Reading a nanobody interface on a bacterial monooxygenase

The target is a protein annotated as an antibiotic biosynthesis monooxygenase from Acidobacteriaceae, or possibly one domain of it.

Target sequence: MPDNKVILLVEATVKPEHRHLIVAVANESLPLTAAEPGVEVFYQTVRQEDPNRLVFFEVFRSEAAHDFHMQQEYTRKVFKALEGRLDAPPAVTRLTEL

The site spans helical residues such as Asp67, Met70 and Phe79, a loop from Glu83 to Pro90, and strand residues including Leu8 and Val92. The binder is a nanobody that approaches mainly through its CDR1 and CDR3 loops.

Starting nanobody: QVQLVESGGGLVQAGGSLRLSCAVSGRIPDDWAVGWFRQAPGKEREFVAGISGSDGSTYVADSAKGRFTISRDNAKNSVYLQMDSLKPEDTALYYCAAFFAFRGWARGEFVMPYYWGQGTQVTVSS

Predicted complex (target, then binder):
């Protein structure tokens, strides 16, 4: 069977006083993530009405590609940067392509 | 590929015990947590218990504190939920999950669960 793509919507509401630090860490990881052969899409965005509400849209070619990304030190650094710096519970939602 | 496979659910009378198992295959990030969530009919999925991969720290949600114990067997790559003094309100579909746990994860609100099992049914009769 062909591997199915992994499509994720990731949402985090960050404390305003920490937004710049979190964005800086996310920006450091982005070129490394974009260079992964298994990443098809990786958009780091914020809601237009609230720059503290981060929304990442991510597409990986397969579960194995997603697993690889999750093991990278630069990925873990982003998660560590969020620790103690959120104003709301985060969410990760798996999506299915229509 | 990461897979989480639950077992040990079933029907039990109130006051009884069950032990749930979660067999983990594949590689999850070393410092992530593995734990249990549950979903009762008509309710949102809620955090039950977790054990950190980095230091073995455990947490059990307030609704289960004193009754449920989470443990890990690294040799078998498995995580267990021992459920004692079960109540009808513990009836739910119980899911194993692997997740990054932020500060405050003890409340079940600051977790990012990227990997889920298929769930095992626990039914507690009066």
């Amino acid at each position: 069977m062909p591997d199915n793509k992994v499509i994720l919507l990731v949402e985090a509401t960050v404390k305003p006083e920490h937004r710049h630090l979190i964005v800086a860490v996310a920006n450091e990881s982005l070129p490394l993530t974009a260079a992964e052969p298994g990443v098809e899409v990786f958009y780091q965005t914020v809601r237009q009405e609230d720059p503290n509400r981060l929304v990442f849209f991510e597409v990986f070619r397969s579960e194995a590609a997603h697993d690889f990304h999750m093991q990278q030190e630069y990925t873990r650094k982003v998660f560590k940067a969020l620790e103690g710096r959120l104003d709301a519970p985060p969410a990760v939602t798996r999506l299915t392509e229509l | 590929q990461v897979q989480l496979v639950e077992s040990g659910g079933g029907l039990v009378q109130a006051g009884g015990s069950l032990r749930l198992s979660c067999a983990v295959s594949g590689r999850i990030p070393d410092d992530w947590a593995v734990g249990w969530f549950r979903q009762a009919p008509g309710k949102e999925r809620e955090f039950v218990a977790g054990i950190s991969g980095s230091d073995g720290s455990t947490y059990v949600a307030d609704s289960a504190k004193g009754r449920f114990t989470i443990s890990r067997d690294n040799a078998k790559n498995s995580v267990y939920l021992q459920m004692d003094s079960l109540k009808p309100e513990d009836t739910a579909l119980y899911y194993c999950a692997a997740f990054f746990a932020f500060r405050g994860w003890a409340r079940g609100e600051f977790v990012m669960p990227y990997y889920w099992g298929q769930g095992t049914q626990v039914t507690v009769s009066s």

Residues are numbered sequentially along each chain, not by an antibody scheme. All substitutions are in the nanobody, and each design is compared with the current lead, initially the starting sequence. Every structure and binding effect here is calculated, with none measured.

What does G104Y do in CDR3? It is predicted to impair binding. Gly104 has no steady contact with the target, and the variant cannot be placed reliably, so contacts leave the loss unexplained.

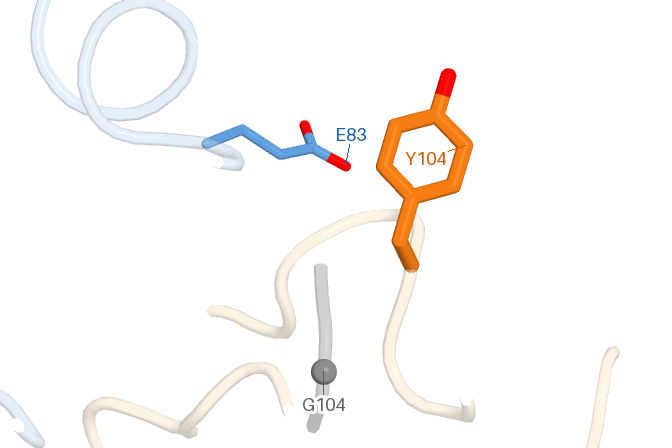
G104Y overlaid on the lead's pose near target Glu83, with the old side chain gray, the new one orange and target residues blue. Here and below, any dashes link polar atoms that lie close in one sampled model; a bond that most other predictions lack is treated as absent in the text.

How does P113W fare, further along CDR3? It is a predicted loss. Pro113 only grazes the target's Val92, and the variant's pose is uncertain. Proline restricts the backbone, so its role may be to shape the loop.

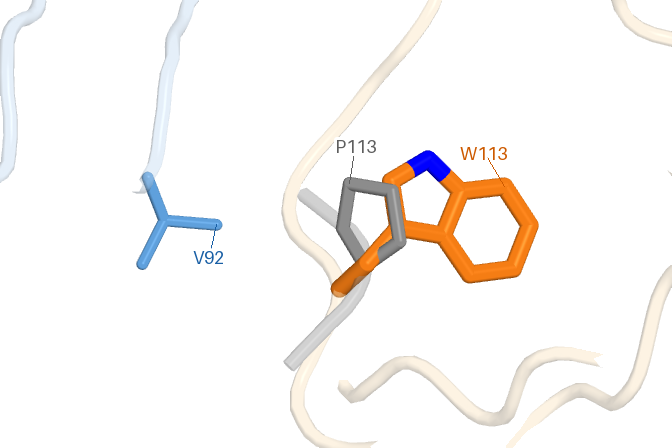
P113W overlaid on the lead's pose, with target Val92.

What about F102L/E109M/V111W, all in CDR3? This design is less likely to bind, by the model. In the lead, Phe102 rests against the target's Leu82, Glu83, Leu86 and Pro90, Glu109 meets Pro89, and Val111 brushes Pro90. No dependable pose emerges, and no single substitution can be blamed.

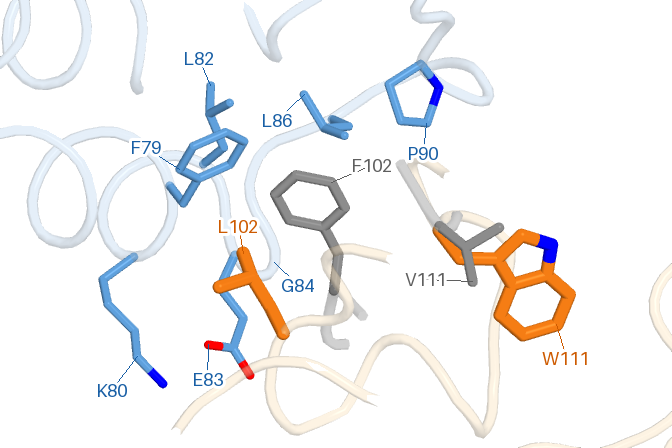
F102L and V111W overlaid on the lead's pose, with target residues including Leu82, Leu86 and Pro90.

What happens with F110L? The model predicts impaired binding. Phe110 in CDR3 lies across the target's Leu86, Ala88 and Pro89. The variant has no clear pose, but leucine plausibly covers this stretch less well than a flat ring.

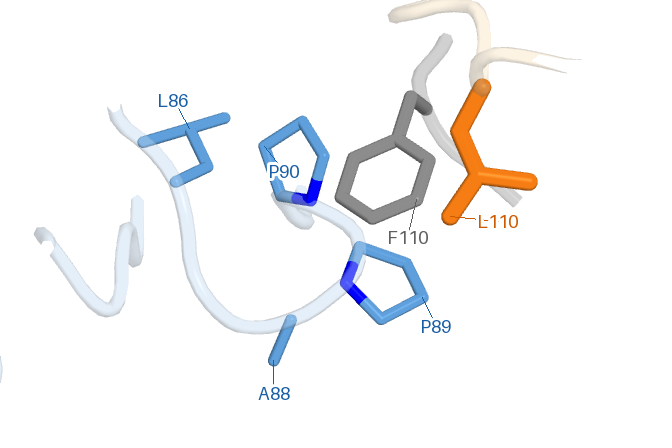
F110L with target Leu86, Ala88, Pro89 and Pro90.

How does R27Y/D31T/Y115V compare? It is a large predicted loss. In CDR1, Arg27 hydrogen-bonds to the target's Gln71 and Asp31 forms a salt bridge with Lys80, while Tyr115 in CDR3 lies against His66 and hydrogen-bonds to Asp67. All three polar side chains change together, and the variant's placement is unresolved.

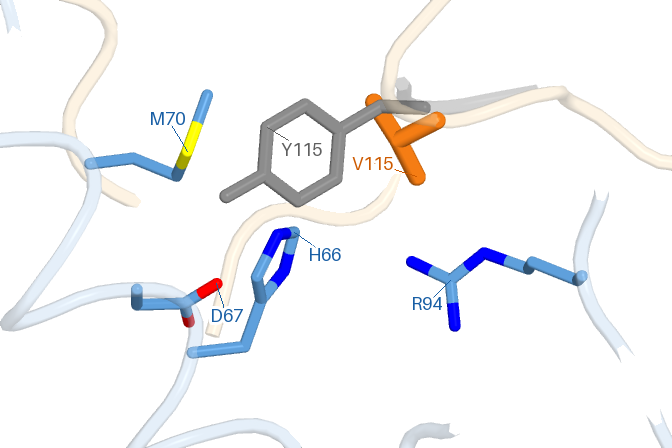
Y115V overlaid on the lead's pose, with target His66, Asp67, Met70 and Arg94.

What does Y114N do? It is predicted to destabilize the complex severely. Tyr114 in CDR3 nestles among the target's Leu8, His66, Met70, Phe79 and Val92, with a backbone hydrogen bond to Arg94. There is no trustworthy new pose, but small, polar asparagine probably cannot fill this largely hydrophobic patch.

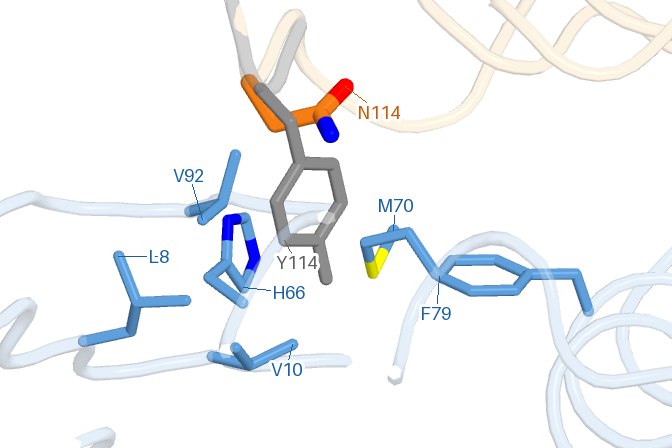
Y114N overlaid on the lead's pose, with target residues including Leu8, Met70, Phe79 and Val92.

And F110V/Y114M/Y115L? This design is far less likely to bind, by the model, and has no reliable pose. Three CDR3 rings, which met the target around Pro89, Phe79 and His66 respectively, become nonaromatic. Hydrophobicity alone seems insufficient for this group.

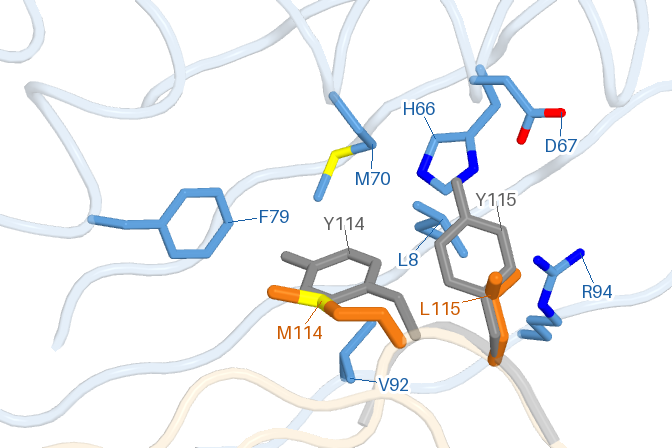
Y114M and Y115L overlaid on the lead's pose, with target residues including His66, Asp67, Met70 and Phe79.

What does W32Y bring to CDR1? Predicted binding is about unchanged, and the lead stays. Trp32 touches the target's Met70 and Phe79, whereas tyrosine drops Phe79, keeps Met70 and hydrogen-bonds to its backbone. The nanobody's Pro29 and Asp31 now meet Arg76, while Phe110 loses Leu86. These shifts may offset one another.

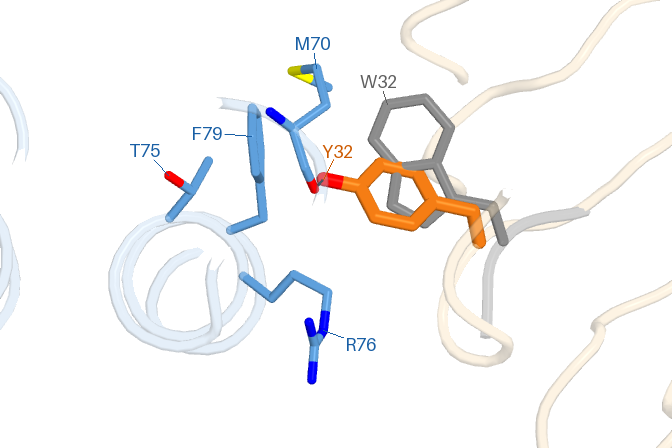
W32Y with target Met70, Thr75, Arg76 and Phe79.

How does Y115L do alone? Binding is predicted to be greatly impaired. The variant cannot be positioned with confidence, but leucine has neither the ring that met the target's His66 nor a hydroxyl for Asp67. Either or both could matter.

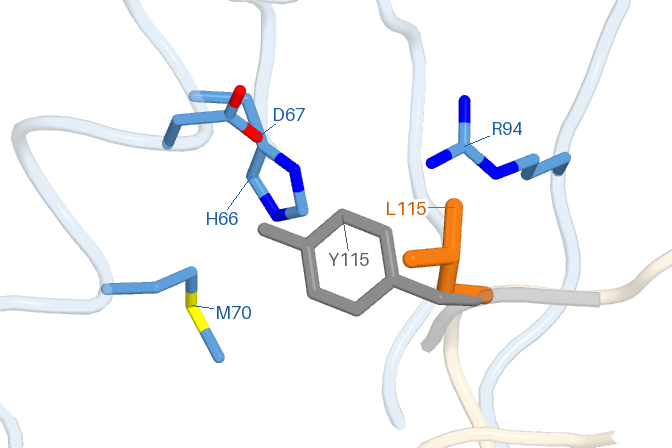
Y115L overlaid on the lead's pose, with target His66, Asp67, Met70 and Arg94.

What about F102K? The result is a large predicted loss, with no settled pose. Lysine might seem a partner for the target's Glu83, but Phe102 also contacts Leu82, Leu86 and Pro90. A charge is probably costly among those nonpolar neighbors.

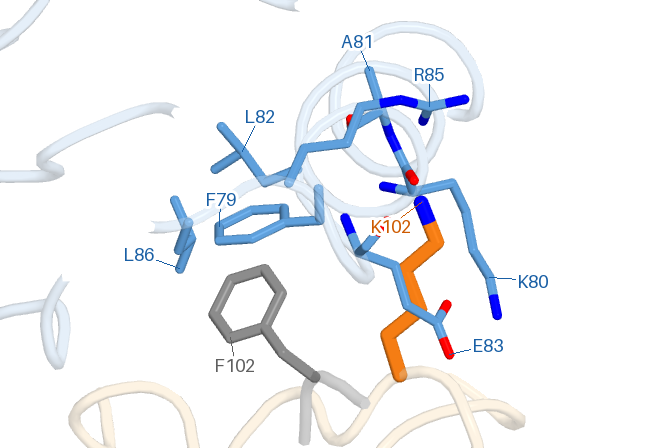
F102K overlaid on the lead's pose, with target residues including Leu82, Glu83 and Leu86.

How does R103L/V111P/P113R fare in CDR3? It is predicted to destabilize the complex badly. The original residues only skim the target's Glu83, Pro90 and Val92, respectively, and the new pose is uncertain. Removing one proline and adding another may distort the loop.

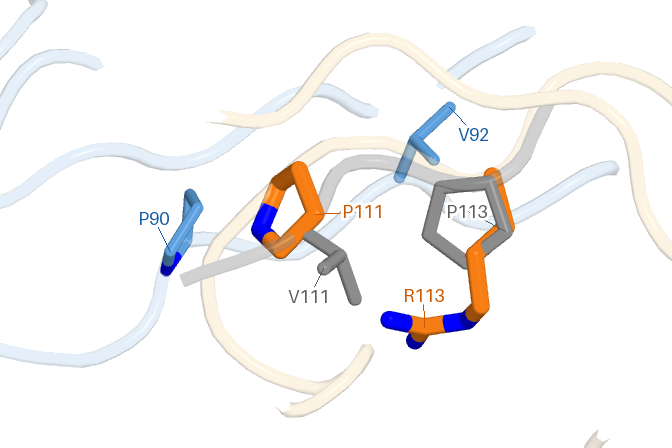
V111P and P113R overlaid on the lead's pose, with target Pro90 and Val92.

What does R103G do? It is a predicted gain and becomes the current lead. Arg103 hardly touches the target's Glu83, whereas Gly103 makes a backbone hydrogen bond to it. The nanobody's Phe110 adds contact with Asp87, and Tyr114 loses His66. Shedding the long arginine may let CDR3 settle against the target's loop.

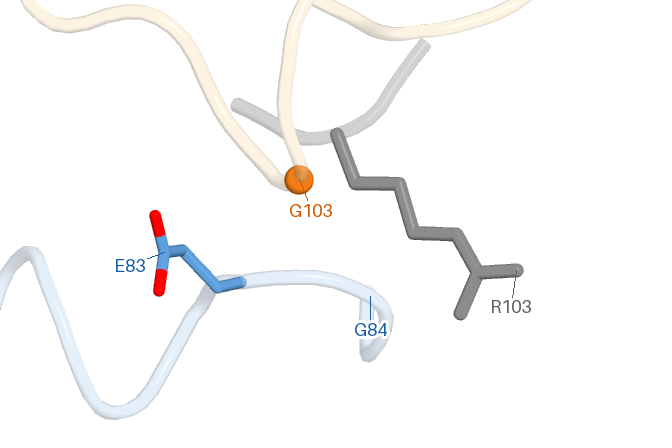
R103G with target Glu83 and Gly84.

With Gly103 in place, what does I28L/P113G/Y114F do? It is predicted to impair binding. CDR1 position 28 loses its faint touch on the target's Gln71, and Gly113 grazes Val92 as proline did. Phe114 keeps tyrosine's contacts except Leu8, and the nanobody's Met112 loses Phe79. Thinner packing or a looser loop could be responsible.

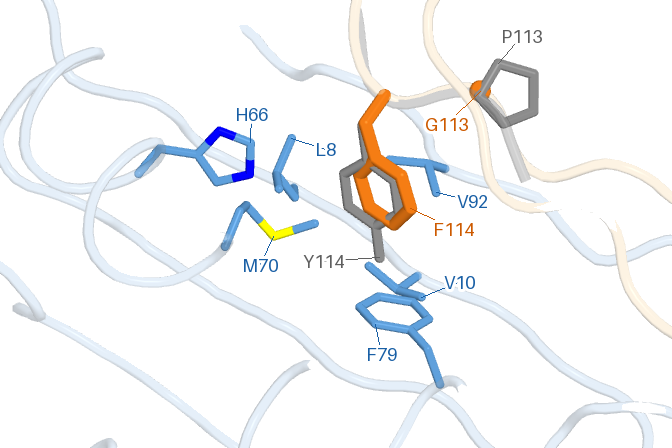
P113G and Y114F with target residues including Leu8, Met70, Phe79 and Val92.

What about D31N/F110L/Y114H? The model makes this design much less likely to bind and finds no convincing pose. It removes the charge of Asp31, which in this lead pairs with the target's Arg76, takes away the ring covering Leu86 through Pro90, and puts a smaller, more polar ring by Met70 and Phe79. Each could contribute.

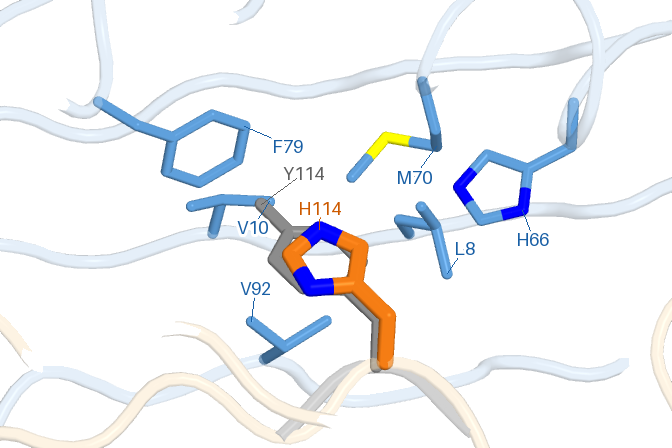
Y114H overlaid on the lead's pose, with target residues including Leu8, Met70, Phe79 and Val92.

How does G104Y behave next to Gly103? It is a predicted loss. Where glycine had no steady contact, tyrosine only brushes the target's Glu83, and the salt bridge from the nanobody's Asp31 to Arg76 disappears. The ring appears to add bulk with little return.

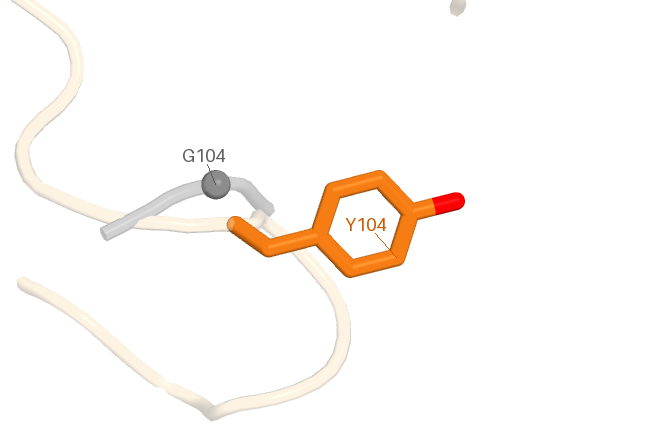
G104Y, with no target residue close enough to be drawn.

What does G103E do? Predicted binding barely moves, so glycine stays. Position 103 loses its backbone hydrogen bond to the target's Glu83 and has no steady contact, while the nanobody's Arg27 gains a hydrogen bond to Gln71. The earlier gain may therefore owe more to removing arginine than to that backbone bond.

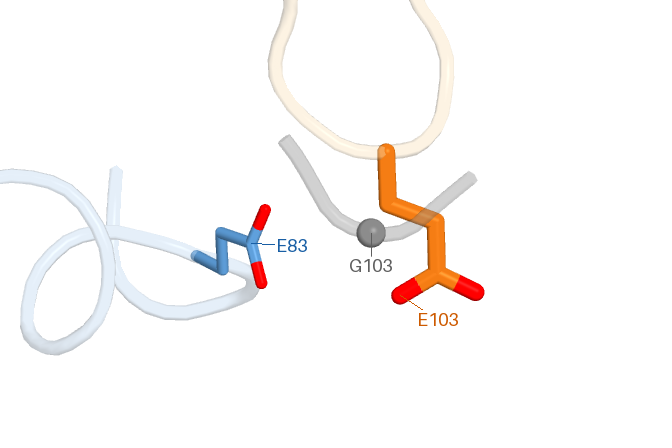
G103E with target Glu83.

How does W32F/G104Y/F110W fare? It is predicted to improve binding and becomes the current lead. Tyr104, replacing a glycine without steady contacts, now lies against the target's Gly84 and Leu86 and hydrogen-bonds to the backbone of Gly84, Arg85 and Leu86. Trp110 covers Leu86 through Pro90 as phenylalanine did, and Phe32 keeps Met70 but gives up Phe79.

Elsewhere, the nanobody's Phe102 trades contact with Glu83 for a backbone-to-backbone hydrogen bond with Gly84, Arg27 hydrogen-bonds to Gln71, Pro29 meets Arg76 and Met112 leaves Phe79. G104Y alone was a predicted loss twice, so its new fit probably depends on one or both companions. None of the three can be credited separately.

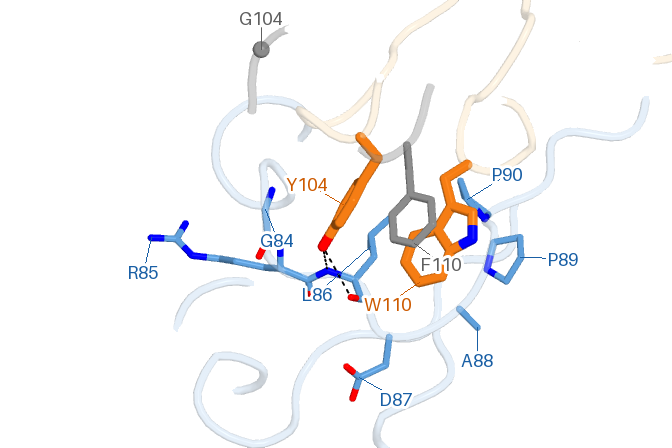
G104Y and F110W with the target loop from Gly84 to Pro90.

What does F102L do on this background? The prediction is essentially level, and Phe102 stays. Leucine keeps the target's Leu82 and Pro90 and the backbone bond to Gly84, but loses Leu86. The nanobody's Phe100 also loses Glu83, and Trp110 loses Pro90. A smaller hydrophobic side chain seems adequate here, perhaps because Tyr104 and Trp110 also cover Leu86.

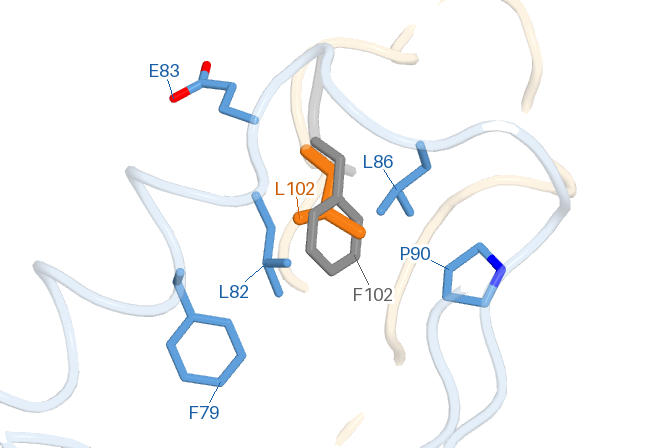
F102L with target Phe79, Leu82, Glu83, Leu86 and Pro90.

The best design overall carries W32F/R103G/G104Y/F110W. It is a large predicted gain over the start, with moderate confidence in the modelled interface.

Final nanobody: QVQLVESGGGLVQAGGSLRLSCAVSGRIPDDFAVGWFRQAPGKEREFVAGISGSDGSTYVADSAKGRFTISRDNAKNSVYLQMDSLKPEDTALYYCAAFFAFGYWARGEWVMPYYWGQGTQVTVSS

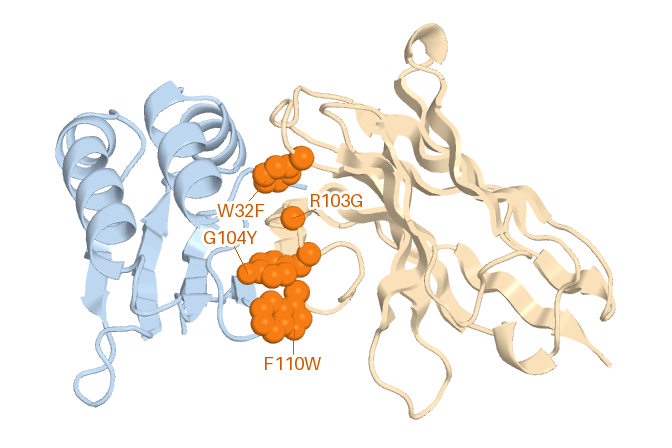
The final complex, with the target pale blue, the nanobody pale orange and side chains that differ from the start as orange spheres.

For this target, the predictions favor a CDR3 rich in aromatic side chains. They favor Tyr114 in the patch formed by the target's Leu8, Met70, Phe79 and Val92, and Tyr115 hydrogen-bonding to Asp67. Along the target's loop, they favor a broad ring at nanobody position 110 and a hydrophobic residue at 102, where leucine is tolerated in the final setting. Tyr104, bonded to that loop's backbone, is favored only alongside Phe32 and Trp110.

Nanobody position 103 does well with glycine or glutamate, and position 32 accepts different aromatic rings against the target's Met70. Arg27 and Asp31 supply polar links to the target's Gln71 and Arg76, though neither was changed alone. The predictions argue against lysine at 102, leucine at 110 or 115, asparagine at 114, and replacing Pro113, since every design that changed it was a predicted loss despite how little it touches the target.